User: What surface does this 90-residue minibinder cover on its target, a carboxymuconolactone decarboxylase from Alphaproteobacteria?

Target: MHLNTPRITALTDAALTPEQRQALAPVTAPNRPVLNIFRTFAHAPEALTRFLSWGNYILRGNSLAPREREIVILRTGYLCRSGYEWTQHVEIVRRGGMGDAEIAAIKTGAEAPGWSAADAALIRACDDLHERQFVSEPVWAALKAHFSERQCMDVVFTVGQYTQVSMMLNTFGVQLDEGQKLDPDLDARG

Starting binder: SNEEELEELRSQLEEVVNNLLEKGEIDEDDADKYRNGFERLADTGDEEIQFELKKIGNEFKLEDVDSLEDLEDFFDELIDEFPEIFGKEV

Predicted starting complex, target first:
């Protein structure tokens, strides 16, 4: 669900308290505006600080390879119906060379043709976690056949993080950043 | 050494930023954004990130940068390479 207007507005620079400005510093860059998600989360600056620390682990410390990590993020965002999360991460994977057919296959799921057994296991784990909050025994066995124990843990951490991110984006009505367009399949408005 | 090369780049960036401040081409808020942006890459503790920072800094010949446009181009390249560190990735 993508709300037409925010429930929690993205803070402007003029509205920031010193505490909020400090919490946003790690995501403030020259030449670029701060993303709407962070300007929204800055209403809770202590939470934003810890969110950024944990988010950095998920994006930079993850034991999954970047492609595998992004498959999990994209599948999770699609299942959670978060057009914002999907849009952000499609841009990332396209810069990494992922083609339109593979991106569409993430929407289709594990039954799409062309997935390796390892990739299909990742997607099935996302589906299990989304539907059941538990990875079924056959899917867990498939993950362990292809991934280390640490990598299997990181699948669950990644799904959990982007499930929370998706719930927040949808519920708070975080609007897309300038120049972005929603995927038509994730354009349900409220 | 890695630490010596990073310190050299840090010094080069500080010189560029201070020169642009003195010329009035940027204000202190802008200068802080450039300094903080550099330090996020330099202080990560991730050797791969530090390697890429040094590579890009050398390719841009940071010691020769004397215009705001060149400094902006340098940071555009860094931001494109490391969007998650600059908060352009969630």
């Amino acid at each position: 669900m993508h709300l037409n207007t925010p429930r929690i507005t993205a803070l402007t620079d003029a509205a920031l308290t010193p505490e909020q400005r400090q919490a946003l510093a790690p995501v403030t860059a020259p030449n670029r505006p701060v993303l709407n998600i962070f300007r929204t989360f800055a209403h809770a600056p202590e939470a934003l600080t810890r969110f950024l620390s944990w988010g950095n682990y998920i994006l930079r410390g993850n034991s999954l390879a970047p492609r595998e990590r992004e498959i999990v993020i994209l599948r999770t965002g699609y299942l959670c119906r978060s057009g914002y999360e999907w849009t952000q991460h499609v841009e990332i994977v396209r810069r990494g060379g992922m083609g339109d057919a593979e991106i569409a296959a993430i929407k289709t799921g594990a039954e799409a043709p062309g997935w390796s057994a390892a990739d299909a296991a990742l997607i099935r784990a996302c589906d299990d976690l989304h539907e059941r909050q538990f990875v079924s025994e056959p899917v867990w066995a498939a993950l362990k056949a292809h991934f280390s124990e640490r990598q299997c843990m990181d699948v669950v951490f990644t799904v959990g993080q982007y499930t929370q991110v998706s719930m927040m984006l949808n519920t708070f009505g975080v609007q897309l950043d300038e120049g972005q367009k929603l995927d038509p399949d994730l354009d349900a408005r409220g | 050494s890695n630490e010596e090369e990073l310190e050299e780049l840090r010094s080069q960036l500080e010189e560029v930023v201070n020169n642009l401040l003195e010329k009035g081409e940027i204000d202190e808020d802008d200068a802080d954004k450039y300094r903080n942006g550099f330090e996020r890459l330099a202080d990560t503790g991730d050797e791969e990130i530090q390697f890429e920072l040094k590579k890009i800094g050398n390719e841009f010949k940071l010691e020769d940068v004397d215009s705001l446009e060149d400094l902006e181009d340098f940071f555009d390249e860094l931001i494109d390479e490391f969007p998650e560190i600059f908060g352009k990735e969630v």

Expert: It covers the target's loop from P26 to P33 and neighbouring helices. The binder's second and fourth helices meet that loop, while its C-terminal tail reaches toward the target's I37, R60 and I92. All structures and binding effects here are model predictions, not experimental findings. Each design is compared with the template, the best binder so far.

User: How would F86E with V90A change the binder's engagement with the target?

Expert: It greatly weakens predicted engagement, leaving no reliable pose. Binder F86 originally rests on target A29, and V90 on target I37. Adding charge at one spot and shrinking the other plausibly costs nonpolar contact, though either mutation could be responsible.

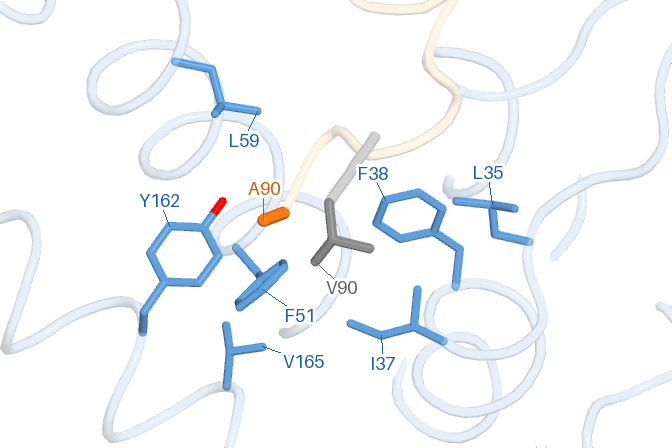
V90A near target I37, F38 and Y162, with the old side chain gray, the new one orange and target residues blue. Dashes in these pictures mark polar contacts in a single prediction; the text goes by what most predictions agree on, which may be fewer bonds.

User: Do I85V and E89Y together make it a weaker binder?

Expert: No, a stronger one by prediction, and this becomes the template. Position 85 still only grazes the target. Binder E89 touches target I92, whereas Y89 lies against Q88, E91 and I92, and binder V90 gains target F38. The broad ring is the likelier contributor, but neither mutation is isolated.

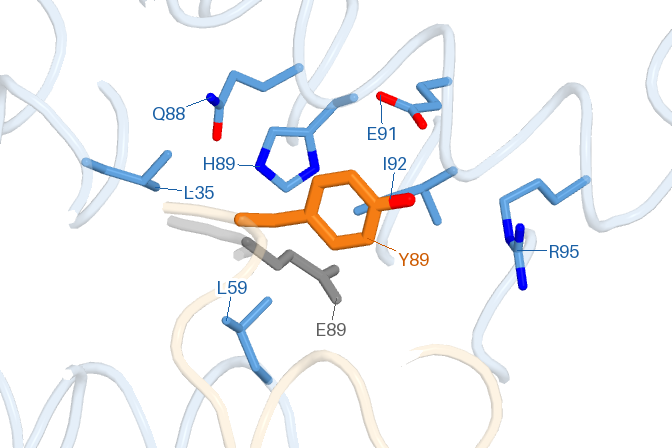
E89Y near target Q88, E91 and I92.

User: Does the E84K and Y89R variant gain or lose affinity against the template?

Expert: It loses much of its predicted affinity and has no dependable pose. Binder E84 sits against target R60, which might repel a lysine, and Y89R removes the ring lying on target I92. Both could matter.

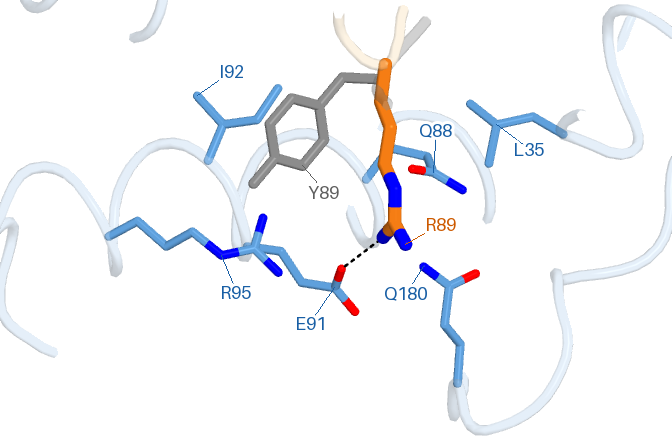
Y89R near target E91, I92 and R95.

User: With D80Q, does the binder become less sticky?

Expert: Yes, far less sticky in the model, which cannot place it with confidence. In the template, D80 on the fourth helix hydrogen-bonds to target R95 through its backbone, which glutamine could also do. That contact does not explain the loss; perhaps negative charge matters near the target's arginines.

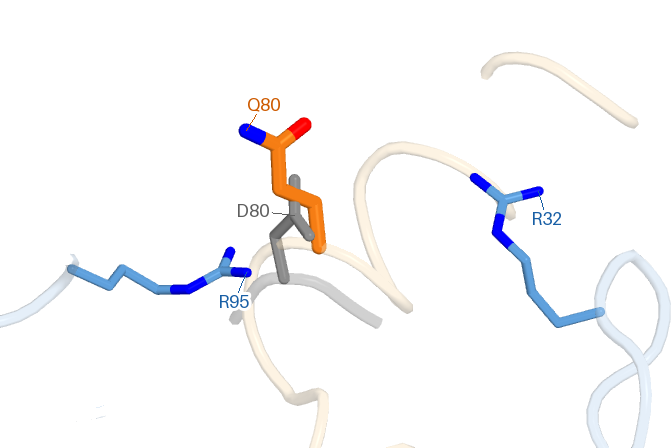
D80Q near target R32 and R95.

User: Would E84F be a stronger or weaker candidate?

Expert: Stronger, the prediction suggests, so it joins the template. The binder's glutamate touches only target R60, while phenylalanine nestles among L59, R60, R69 and I92. Arginines have long hydrocarbon stems, so this patch is probably more hydrophobic than its charges imply.

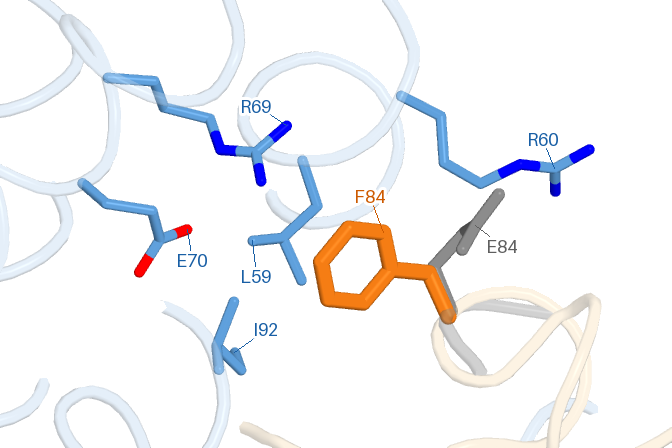
E84F near target L59, R60, R69 and I92.

User: K88P with V90Q: keep or toss, binding-wise?

Expert: Toss; predicted binding worsens sharply, and no trustworthy pose emerges. Binder K88 lies near the like-charged target R95, and V90 against target I37, F38 and V165. Proline constrains the tail, while glutamine brings a polar group to a greasy site. This pair cannot separate those effects.

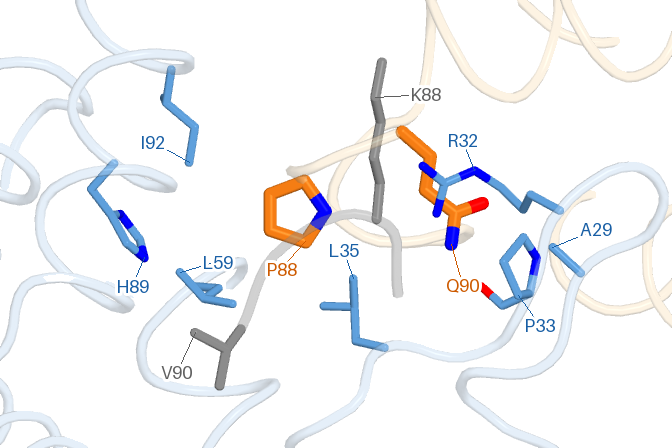
V90Q and K88P, laid onto the earlier design's pose, near target R32, L35, H89 and I92.

User: How would K88P alone change engagement?

Expert: It weakens modelled engagement drastically, again without a reliable pose. Removing the positive charge near target R95 might seem helpful, but proline probably prevents the backbone shape the tail needs. Since it suffices for the loss, V90Q's effect remains unknown.

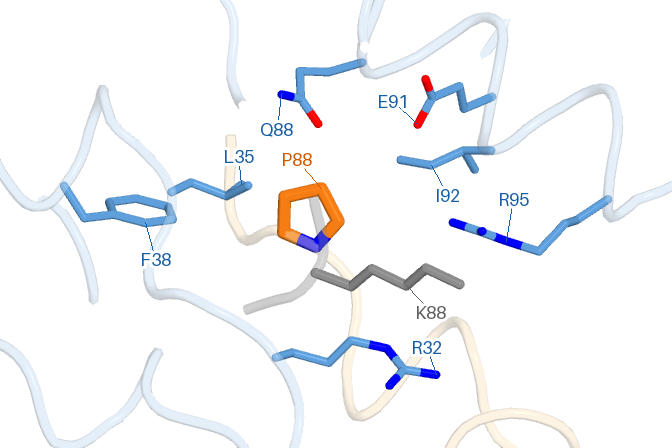
K88P near target R32, E91 and R95.

User: Do I49M and F84Y make it a weaker binder?

Expert: No, predicted binding is about unchanged, and the template stands. Position 49, on the third helix, skims target R60 either way. Binder Y84 keeps target L59, R60 and I92, but trades R69 for a hydrogen bond to E70, with no evident net benefit.

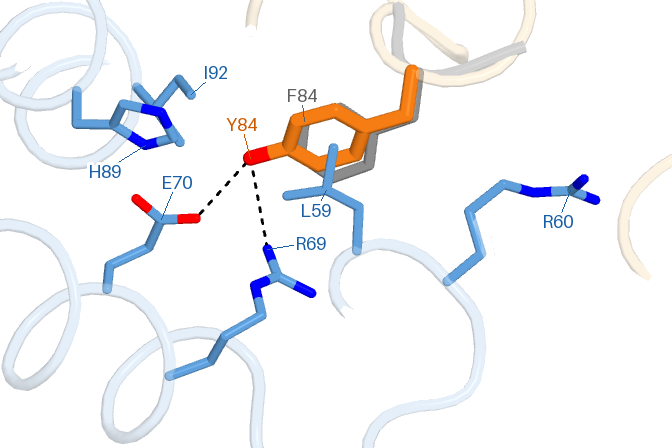
F84Y near target L59, R60, E70 and I92.

User: Does E72K with K88R gain or lose affinity?

Expert: It gains predicted affinity, and both enter the template. Position 72, on the fourth helix, keeps its contact and backbone hydrogen bond with target N31. Binder 88 shifts from near target R95 to lie along R32, despite the like charge, and hydrogen-bonds to P33's backbone. Binder D76 also gains a salt bridge to target R32, and I79 reaches target P30. A closer grip on the loop may explain the gain, but the mutations share the credit.

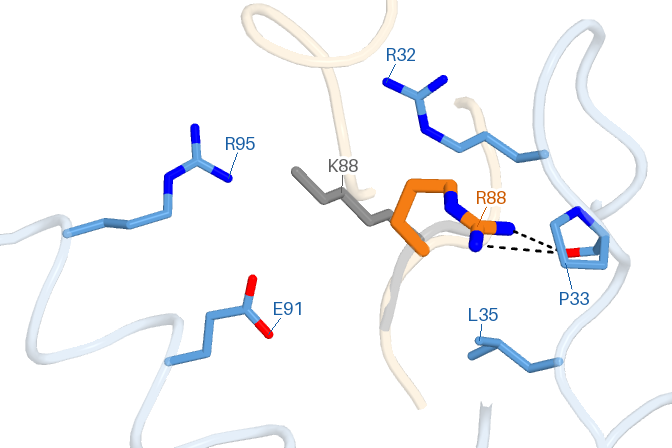
K88R near target R32, P33 and R95.

User: With K33L and G57A, does the binder become less sticky?

Expert: No, it is modelled as about equally sticky. On the second helix, K33 touches target T28 and P30, while leucine keeps only P30. Binder 57 makes no lasting target contact as glycine or alanine. Neither is adopted.

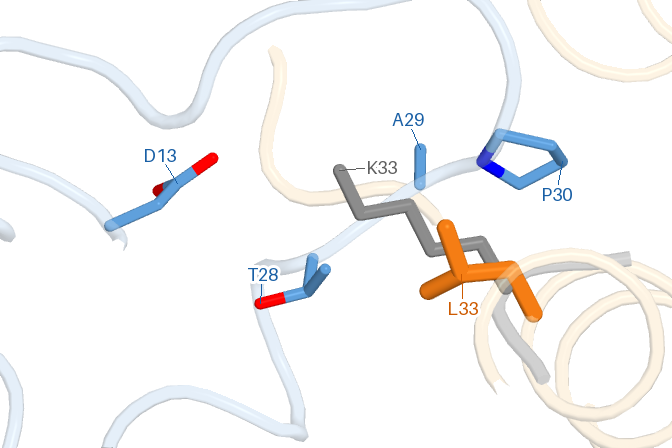
K33L near target T28 and P30.

User: Would D76N be a stronger or weaker candidate?

Expert: Neither; it seems equivalent in the prediction, so D76 stays. The binder's aspartate hydrogen-bonds to target N31 and forms a salt bridge with R32. Asparagine hydrogen-bonds to both, suggesting that the charge is dispensable.

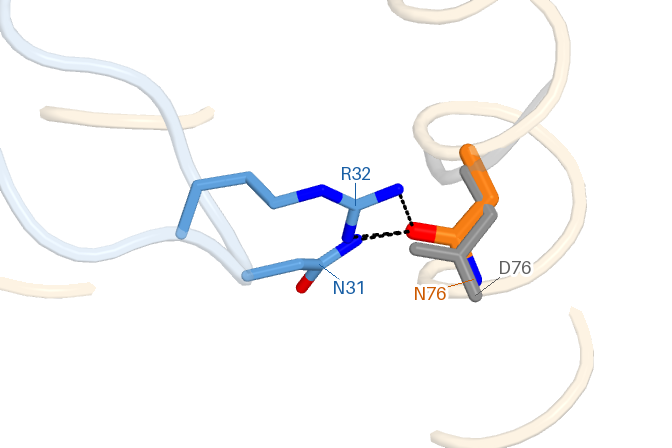
D76N near target N31 and R32.

User: K33L alone: keep or toss?

Expert: Either, as predicted binding is essentially unaffected; the template retains lysine. Leucine only brushes target T28 and P30, so the lysine's closer contact probably contributes little.

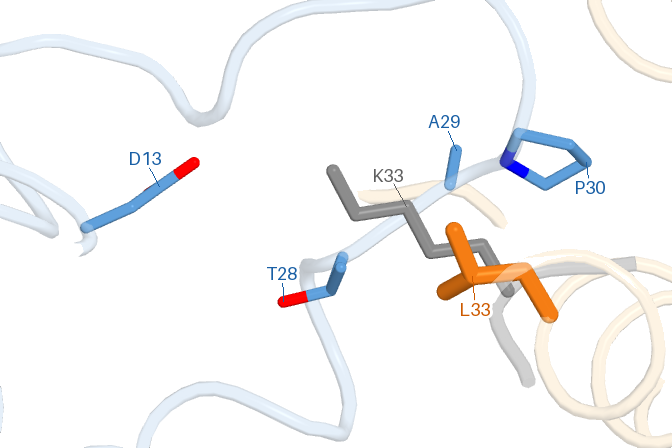
K33L beside target T28, A29 and P30.

User: How would F51E with D76N change engagement?

Expert: They leave computed engagement about the same and are not carried forward. Binder 51, on the third helix, has no persistent target contact before or after. N76 keeps the hydrogen bond to target N31 but gives up R32. Binder R88 exchanges its bond to target P33 for a salt bridge with E91, which may offset the losses.

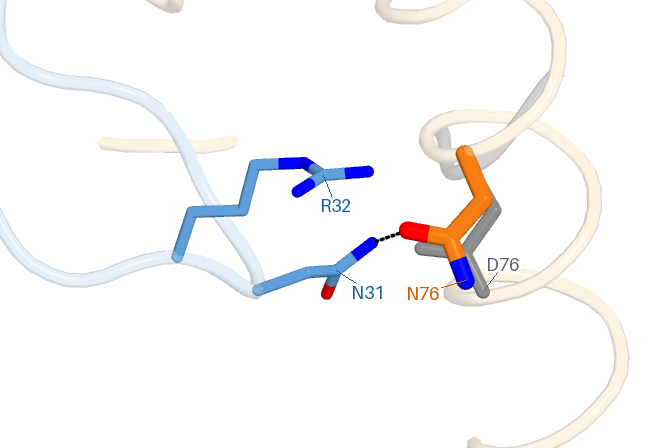
D76N beside target N31 and R32.

User: Do I79Q and Y89Q make it a weaker binder?

Expert: Yes, much weaker by prediction. On the fourth helix, I79 rests on target P30 and R32; glutamine hydrogen-bonds to R32 and P30's backbone. Binder Q89 touches target L59 and I92 but loses the tyrosine's contacts with Q88 and E91. Binder F84 also leaves target R69 and I92, and V90 leaves F38. The new hydrogen bonds apparently cannot repay the disturbed packing, whichever mutation causes it.

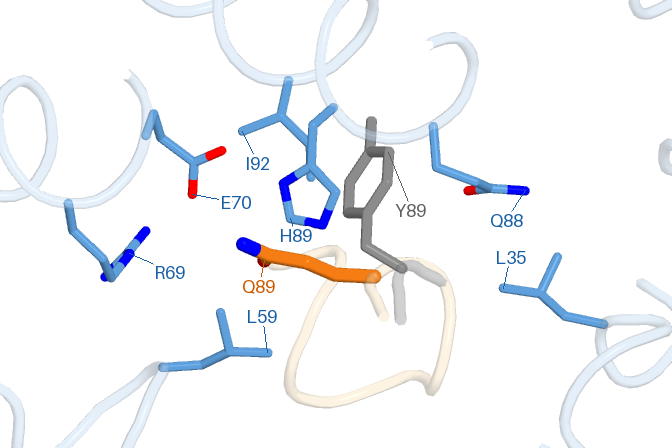
Y89Q near target L59, Q88 and I92.

User: Does I49D with R88V gain or lose affinity?

Expert: Neither; predicted affinity is roughly conserved, and the template stays. Binder 49 goes from grazing target R60 to forming a salt bridge with it. V88 still touches target R32, shedding both the like charge and the bond to P33. These changes may cancel, or each may matter little.

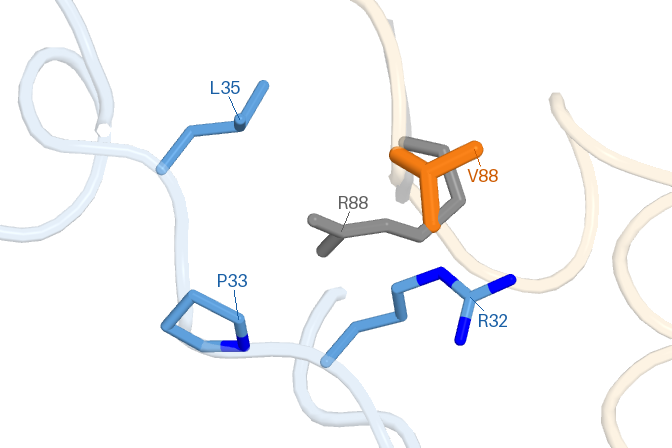
R88V near target R32, P33 and L35.

User: With Y34I, does the binder become less sticky?

Expert: Yes, far less sticky, as modelled. On the second helix, Y34 lies against target P30 and hydrogen-bonds to N31. Isoleucine keeps P30 but cannot make that bond. Binder K33 and I79 also lose P30, suggesting that position 34 helps seat the whole loop.

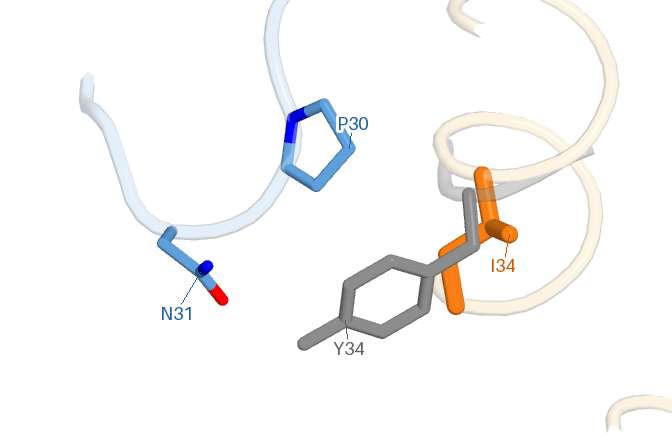
Y34I near target P30 and N31.

User: Would Y34R with F84M be a stronger or weaker candidate?

Expert: Neither; the prediction is about equivalent, so the template remains. Like tyrosine, binder R34 touches target P30 and hydrogen-bonds to N31, so reach and a polar tip seem more important than a ring. Binder M84 loses target R69 but still covers L59, R60 and I92.

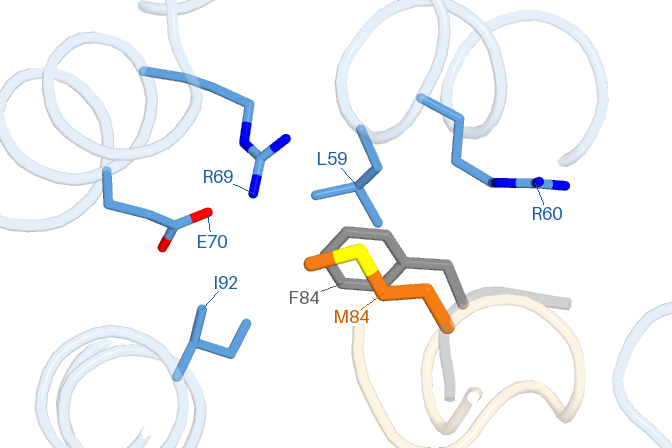
F84M near target L59, R60, R69 and I92.

User: Which design is best overall, and what does this target want?

Expert: The best carries E72K, E84F, I85V, K88R and E89Y. It is predicted to bind far better than the starting design, with a confidently modelled interface.

Final binder: SNEEELEELRSQLEEVVNNLLEKGEIDEDDADKYRNGFERLADTGDEEIQFELKKIGNEFKLEDVDSLEDLKDFFDELIDEFPFVFGRYV

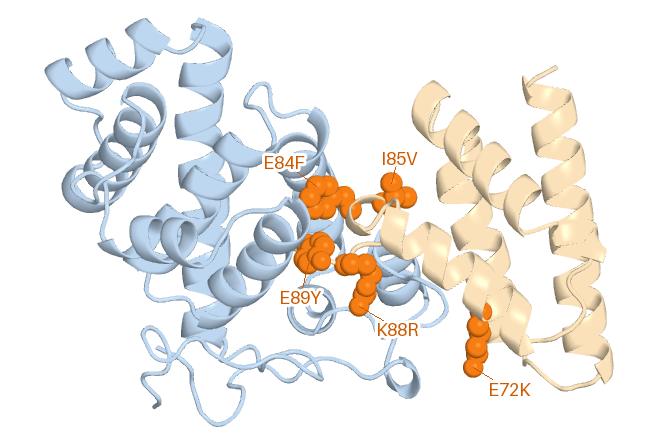
The whole final complex, with the target pale blue, the binder pale orange and side chains that differ from the start as orange spheres.

At the target's loop, the predictions favor a long side chain at binder 34, such as tyrosine or arginine, that covers target P30 and hydrogen-bonds to N31. Binder F75 and I79 add nonpolar contact with P30. Binder 76 can be aspartate or asparagine, each bonding to N31, while position 80 favors aspartate over glutamine.

In the tail, they favor a large hydrophobic side chain at binder 84, against target L59, R60 and I92; phenylalanine improves on glutamate, and tyrosine and methionine appear tolerated. They also favor retaining binder Y89 across target Q88, E91 and I92, F86 on A29 and P30, and V90 against I37, F38 and V165, although that evidence comes from paired mutations. Binder 88 accommodates arginine or valine beside target R32.

The predictions disfavor isoleucine at binder 34, glutamine at 80, proline at 88, and combinations that strip nonpolar contact from the tail, even when new hydrogen bonds form.